# Side-chain replacements in a minibinder for guanylate kinase

The target is guanylate kinase, with this sequence: MKPLIICIVGASGSGKTTASMILQQQLGWTAIASYTTRPMRKGEVNGKDHWFVKPDQVPPQSRMCAYTNFGGYEYWTEWDQFLTLFPSVYVIDEKGLINLQSKESTPFPFSLVTIKIKRDNLKDIDDKRKARDNDRINIPDELYDYVINNNGSIENLRATLYLTAQCIIQKHQ

The starting binder has 80 residues: QIVIDFDKWEENLQAFLKELGVDIDVENASEEERKEIVKELIEYIKKQKSLSIEEIHLFMVVAFNYGSKELLDAAAKMLQ

Predicted complex (target, then binder):
Amino acid sequence: MKPLIICIVGASGSGKTTASMILQQQLGWTAIASYTTRPMRKGEVNGKDHWFVKPDQVPPQSRMCAYTNFGGYEYWTEWDQFLTLFPSVYVIDEKGLINLQSKESTPFPFSLVTIKIKRDNLKDIDDKRKARDNDRINIPDELYDYVINNNGSIENLRATLYLTAQCIIQKHQ
Amino acid sequence: QIVIDFDKWEENLQAFLKELGVDIDVENASEEERKEIVKELIEYIKKQKSLSIEEIHLFMVVAFNYGSKELLDAAAKMLQ
């Protein structure tokens, strides 16, 4: 069975990280932590928040996918992270998703499912978050496999993700 | 592409119960009335050959909000 990669995209405050946690808890799907050259901060856990590496530990580009760059630091995933028994879940920005989708060759065949999480009324998110979100590129909603309008309770999000996961399983297994 | 929106679920449930002839006010339902709703939805599912994706979604939303694993499992089986 070829690997199944679930990418979750959304603006700050959309619920994208909560969606990843729900899929892990409900289905036992594997959350993917990116590698980064950013130093680990207090309260972060190596291998959970990120795989923190020093600049001299950056692998060859052939091992990298979903590459992006923020604030002078590098973020990427490695292909072997997606070789999982259960579907993998990766919270990704639009640049990272385009980087993953644009690879001309891959070390193994895989299925990719894309989910956009949206939430209305993010207008009261502080101006710093709005400025960061303005640096994001846009992928039209029509190009995602699933679009979830996350405007209800956590229980409604749980139910919606449960249905979405069952649909994905049925289509890809 | 599937676009999923769940902020009208109580209104949708109310309309569905009306079609079943179940006279329960969803917005003000007691714990006992919620259990009756769940029972009615499970019995409805048992009579169907198939359900629409919208029906399955509604029933799953009800299952999560009312805490019914039985309803959740019944709805999930119909996805096939």

The site combines an exposed target strand, Y146 to N149, a loop, and the following helix, E155 to Q170. Binder residues I2 and I4 pair with the strand through backbone hydrogen bonds, while the binder's third and fourth helices lie against the target helix. All structures and binding outcomes here are predictions from modeled complexes, with nothing measured. Each variant is compared with the reference, the best design so far, and every replacement is in the binder.

Variant 1. If F64L is made, the binder is predicted to bind the target far worse. F64, in the third helix, rests against target Q26, R158, A159 and Y162, whereas the leucine variant has no reliable placement on the target. Leucine is also hydrophobic, so the ring's flat shape or reach probably matters.

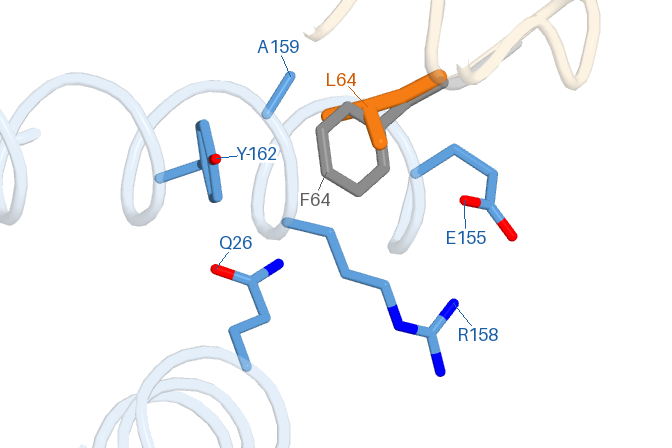
F64L laid onto the reference pose near target Q26, R158, A159 and Y162, with the old side chain gray, the new one orange and target residues blue. In every panel, a dashed line is a polar contact in that particular model; a bond that most other predictions lack is treated as absent in the text.

Variant 2. Under F64N, predicted affinity for the target goes down sharply. A short, polar amide replaces the ring, and the model cannot position the binder with confidence. Asparagine probably covers too little of the surface between target A159 and Y162.

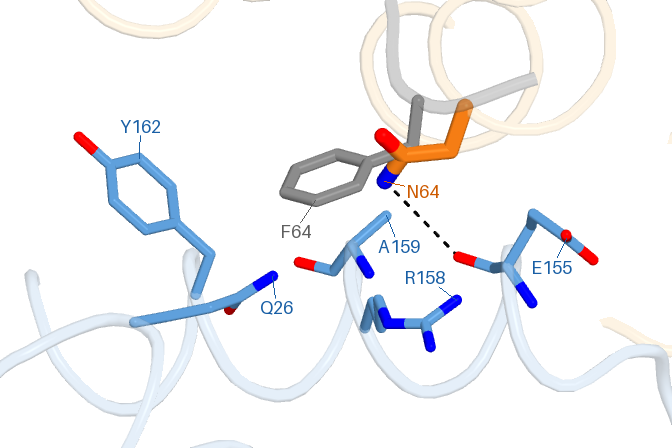
F64N with target Q26, R158, A159 and Y162.

Variant 3. For the L79H variant, the computed strength of binding shrinks greatly. L79, in the binder's tail, touches target L163 and Q166, and its backbone hydrogen-bonds to Q170. With histidine, no dependable complex emerges. A rigid, polar ring may fit poorly where an aliphatic side chain meets the target helix.

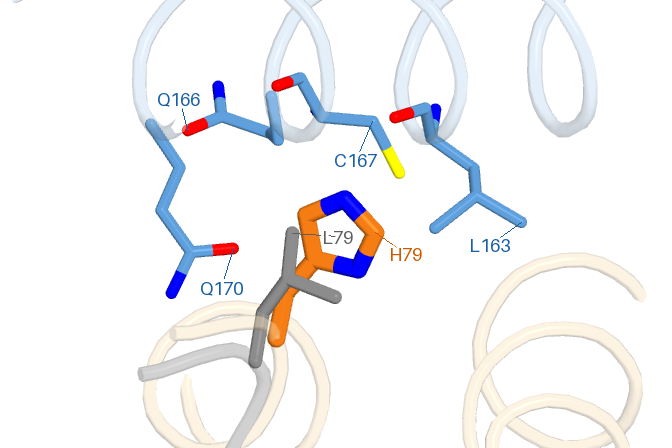
L79H laid onto the reference pose beside target L163, Q166, C167 and Q170.

Variant 4. If F64E is made, the binder is expected to bind worse. Glutamate still lies against target R158 and A159 and adds E155, but loses Q26 and Y162. The penalty is smaller than with leucine or asparagine, perhaps because the positive charge of R158 partly compensates for the missing ring by attracting the carboxylate.

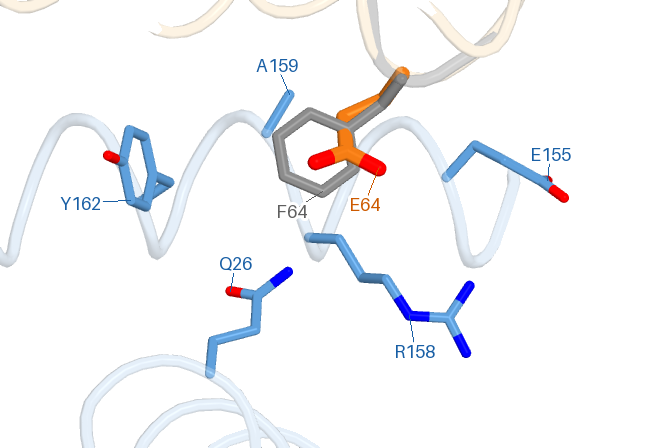
F64E with target Q26, E155, R158, A159 and Y162.

Variant 5. Under V61H, modeled affinity goes down steeply. V61 sits in the third helix against target A159, and the histidine variant finds no convincing binding position. Valine facing alanine lets helices approach closely, so the larger ring plausibly lacks room.

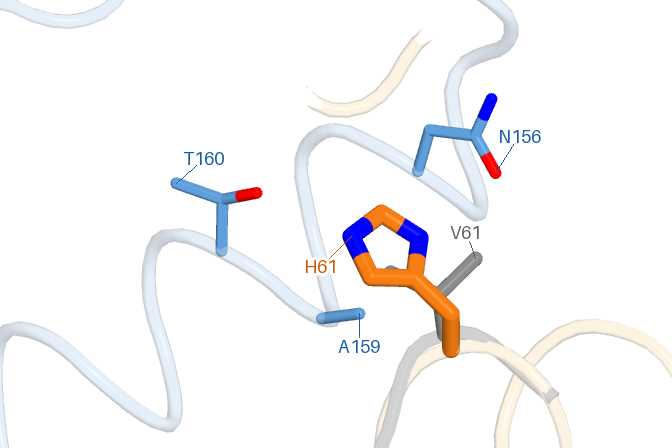
V61H with target N156, A159 and T160.

Variant 6. For the F64Y variant, the predicted strength of binding shrinks. Tyrosine keeps target R158, A159 and Y162, adds E155 and hydrogen-bonds to Q26, while binder D7 gains contact with target N151. These contacts do not explain the decline, although partly burying a hydroxyl can cost more than its hydrogen bond returns.

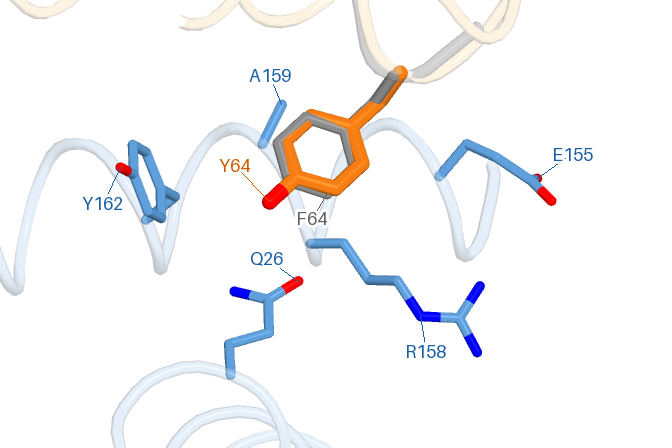
F64Y with target Q26, E155, R158, A159 and Y162.

Variant 7. If I56E is made, the binder is predicted to bind worse. Both side chains only graze target L163 from the third helix, and binder H57 gains packing against target T160, so the contacts offer no clear cause. A charge beside the hydrophobic L163 may be unfavorable.

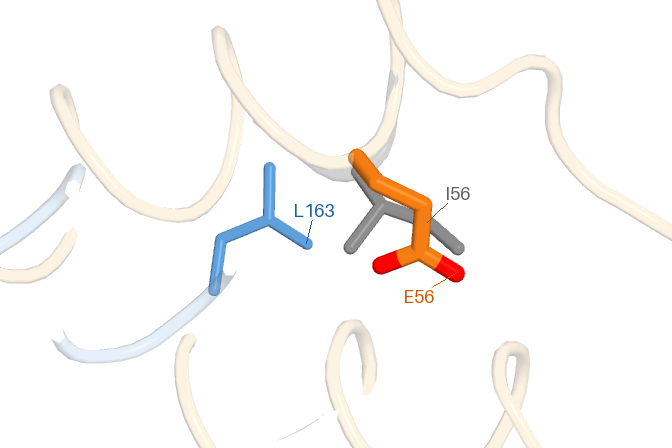
I56E with target L163.

Variant 8. Under Q80S, computed affinity holds about steady. The binder's last residue only brushes target Q170, whether it is glutamine or serine, so the long amide appears to contribute little. The reference keeps Q80.

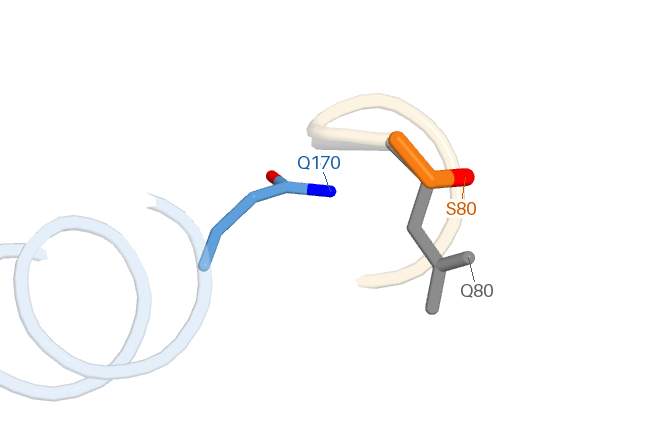
Q80S with target Q170.

Variant 9. For the F64M variant, the expected strength of binding shrinks drastically. The packing against target Q26, R158, A159 and Y162 gives way to an uncertain complex. Methionine is long and nonpolar but flexible, which again suggests that hydrophobicity alone cannot stand in for the phenyl ring.

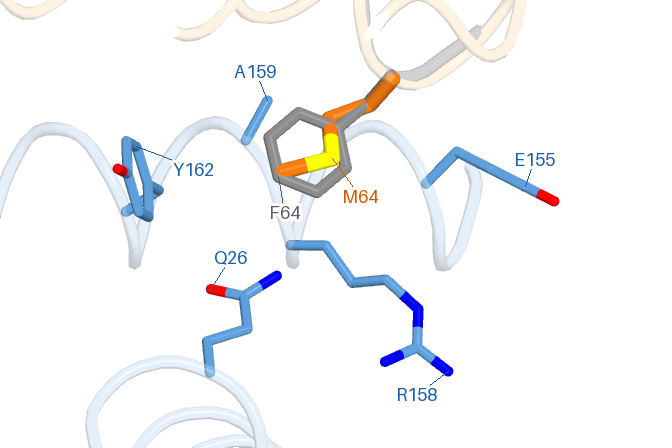
F64M with target Q26, R158, A159 and Y162.

Variant 10. If H57E is made, the binder is predicted to bind far worse. H57, in the third helix, hydrogen-bonds to target T160 and lies against L163, while glutamate holds no lasting contact. The binder shifts, bringing its I2, I4 and F6 against target C167, L163 and A159, respectively. Binder Q1 loses its packing with target E142, and I4 loses its backbone bonds to target V147 and N149. Histidine therefore seems to help align the strands from a distance.

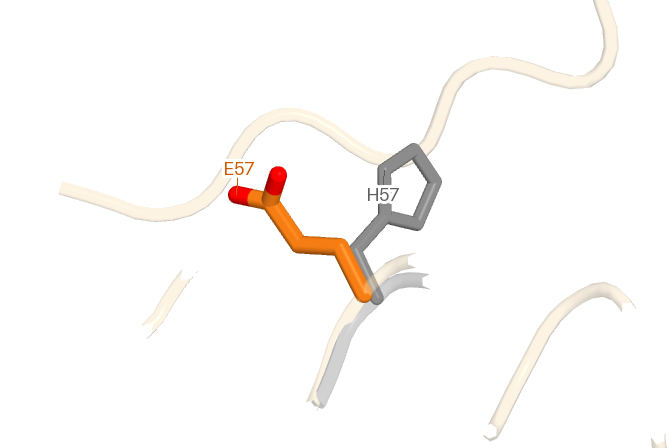
H57E with the old binder laid onto the new pose and no target residue near enough to draw.

Variant 11. Under Q80H, modeled affinity stays about level. Histidine skims target Q166 as well as Q170, but such glancing contact from a chain end probably adds little. The replacement is not kept.

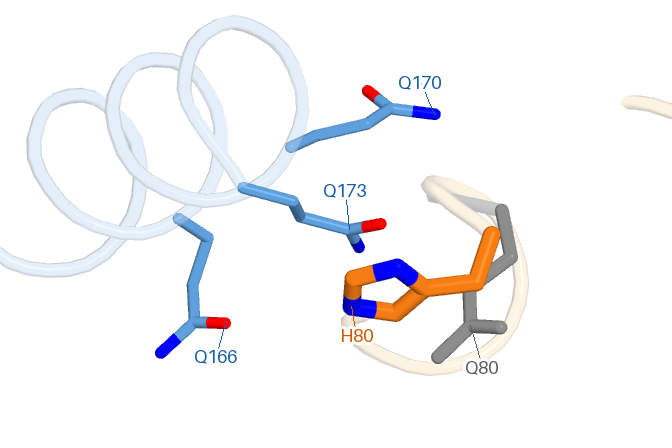
Q80H with target Q166, Q170 and Q173.

Variant 12. For the H57N variant, the computed strength of binding shrinks severely. Asparagine keeps neither target T160 nor L163, and the binder shifts again. Its I4 and F6 meet target L163, and F6 also meets A159, but I4 unpairs from the target strand and Q1 stops packing against target E142. Since a neutral residue fares like glutamate, the likely problem is the loss of histidine's reach and geometry.

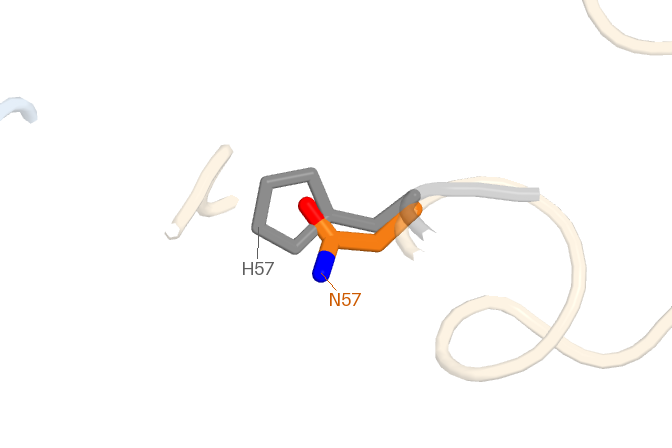
H57N with the old binder laid onto the new pose and no target residue close enough to show.

Variant 13. If Q80G is made, the binder is expected to bind about equally well. Glycine retains a faint contact with target Q170 despite having no side chain, supporting the view that none is needed here. The starting design remains the reference.

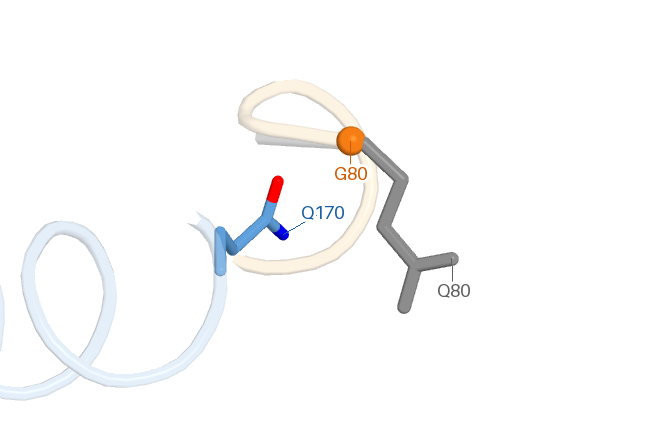
Q80G with target Q170.

Variant 14. Under L79V, predicted affinity goes up. Valine keeps target Q166 and gains C167, giving up L163 and the backbone hydrogen bond to Q170. The shorter, branched side chain may seat the tail more snugly against the target helix while keeping the contact nonpolar. This variant becomes the reference.

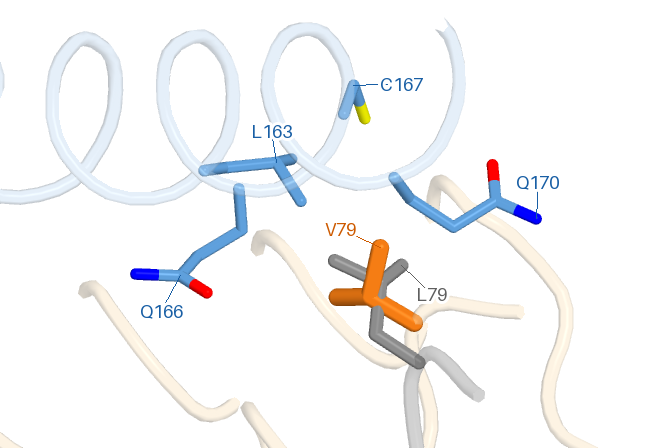
L79V with target L163, Q166, C167 and Q170.

Variant 15. For the H57Y variant, the modeled strength of binding shrinks greatly. In the reference, H57 hydrogen-bonds to target T160 and nestles against both T160 and L163. With tyrosine, the binder cannot be placed reliably. A ring with a polar group is apparently insufficient, perhaps because tyrosine is too long for this space.

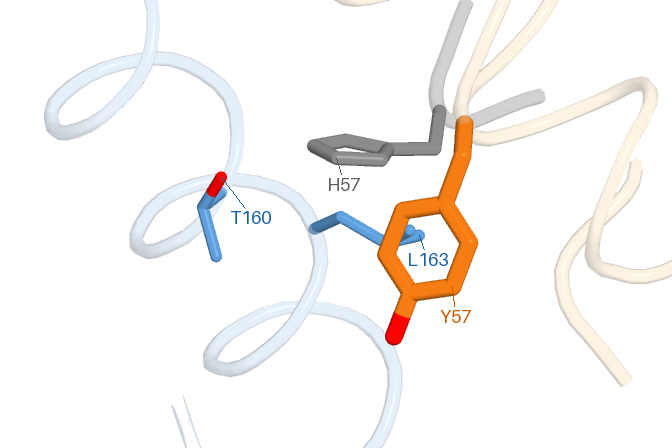
H57Y with target T160 and L163.

Variant 16. If V79Q is made, the binder is predicted to bind far worse. Glutamine retains target Q166 but loses C167. Elsewhere, binder F64 loses target Q26, while the backbone of binder F6 gains a hydrogen bond to target N156. Together with the histidine result, this suggests that position 79 needs a compact, nonpolar side chain.

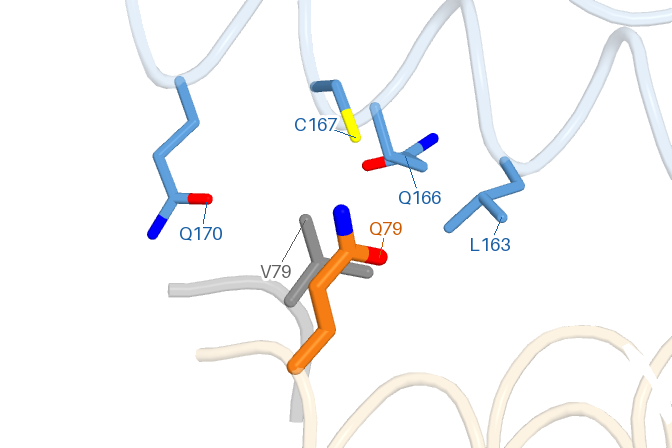
V79Q with target L163, Q166, C167 and Q170.

Variant 17. Under I53T, computed affinity goes down. I53, in the third helix, presses against target L163, which threonine scarcely reaches. Both side chains branch near the backbone, but threonine is smaller and more polar, so it probably leaves the target leucine less well covered.

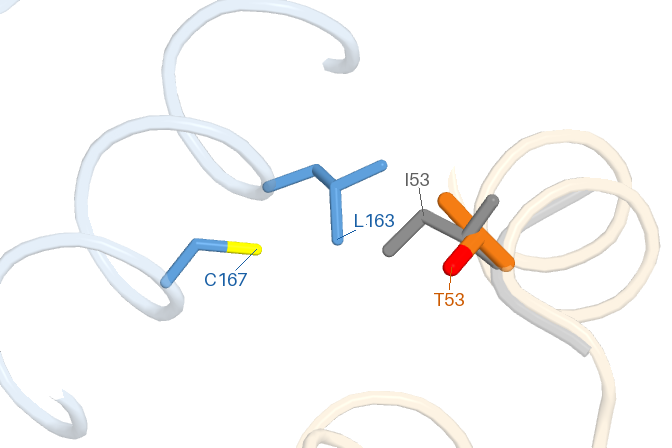
I53T with target L163 and C167.

Variant 18. For the F6N variant, the predicted strength of binding grows. F6, just past the binder's strand, lies against the target loop and helix in the starting design but only grazes target N156 in the current reference. N6 pairs backbone to backbone with target N149 and hydrogen-bonds to N150 and to the backbones of N151 and G152. Its own backbone also bonds to N156, and it packs against N150 and N156. Binder D5 meanwhile trades packing for a hydrogen bond with target N149. A small amide seems well matched to this loop's exposed polar groups, and the replacement is kept.

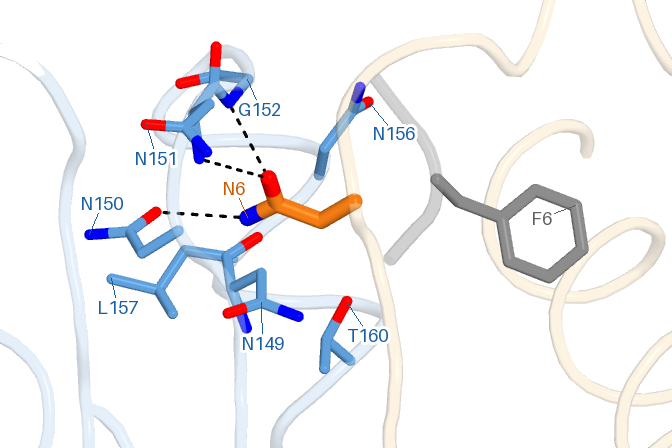
F6N with target N149, N150, N151, G152 and N156.

The best design overall is L79V+F6N, predicted to bind far better than the start: QIVIDNDKWEENLQAFLKELGVDIDVENASEEERKEIVKELIEYIKKQKSLSIEEIHLFMVVAFNYGSKELLDAAAKMVQ

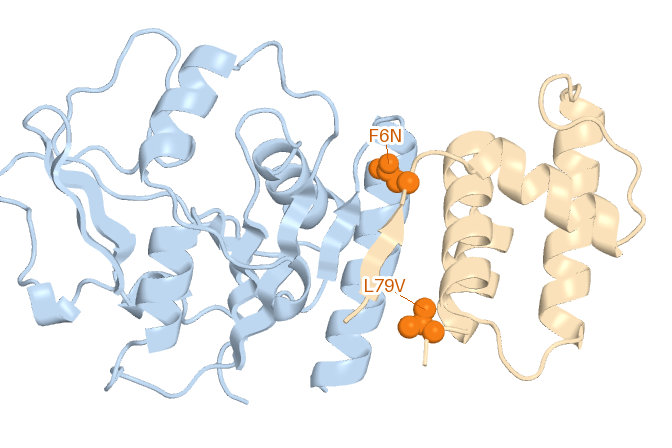
The whole final complex, with the target pale blue, the binder pale orange and the side chains changed by L79V+F6N as orange spheres.

The predictions favor a binder that pairs with the target strand and covers the neighboring helix. The backbones of binder I2, I4 and N6 bond along target D145, V147 and N149. At position 6, asparagine is preferred to phenylalanine, apparently because it can hydrogen-bond to the target loop.

Along the target helix, they favor histidine at binder position 57 against target T160, isoleucine at 53 against L163, a small valine at 61 against A159, phenylalanine at 64 across R158, A159 and Y162, and valine at 79 against Q166 and C167. Binder M60, N65 and L72 also touch this helix, though their preferences are untested, and position 80 tolerates every residue tried.

The models disfavor glutamate at 56, threonine at 53, a bulky histidine at 61 and polar side chains at 79. They also argue for leaving H57 and F64 in place, since every replacement tried at either lowers predicted binding, even one that adds a hydrogen bond.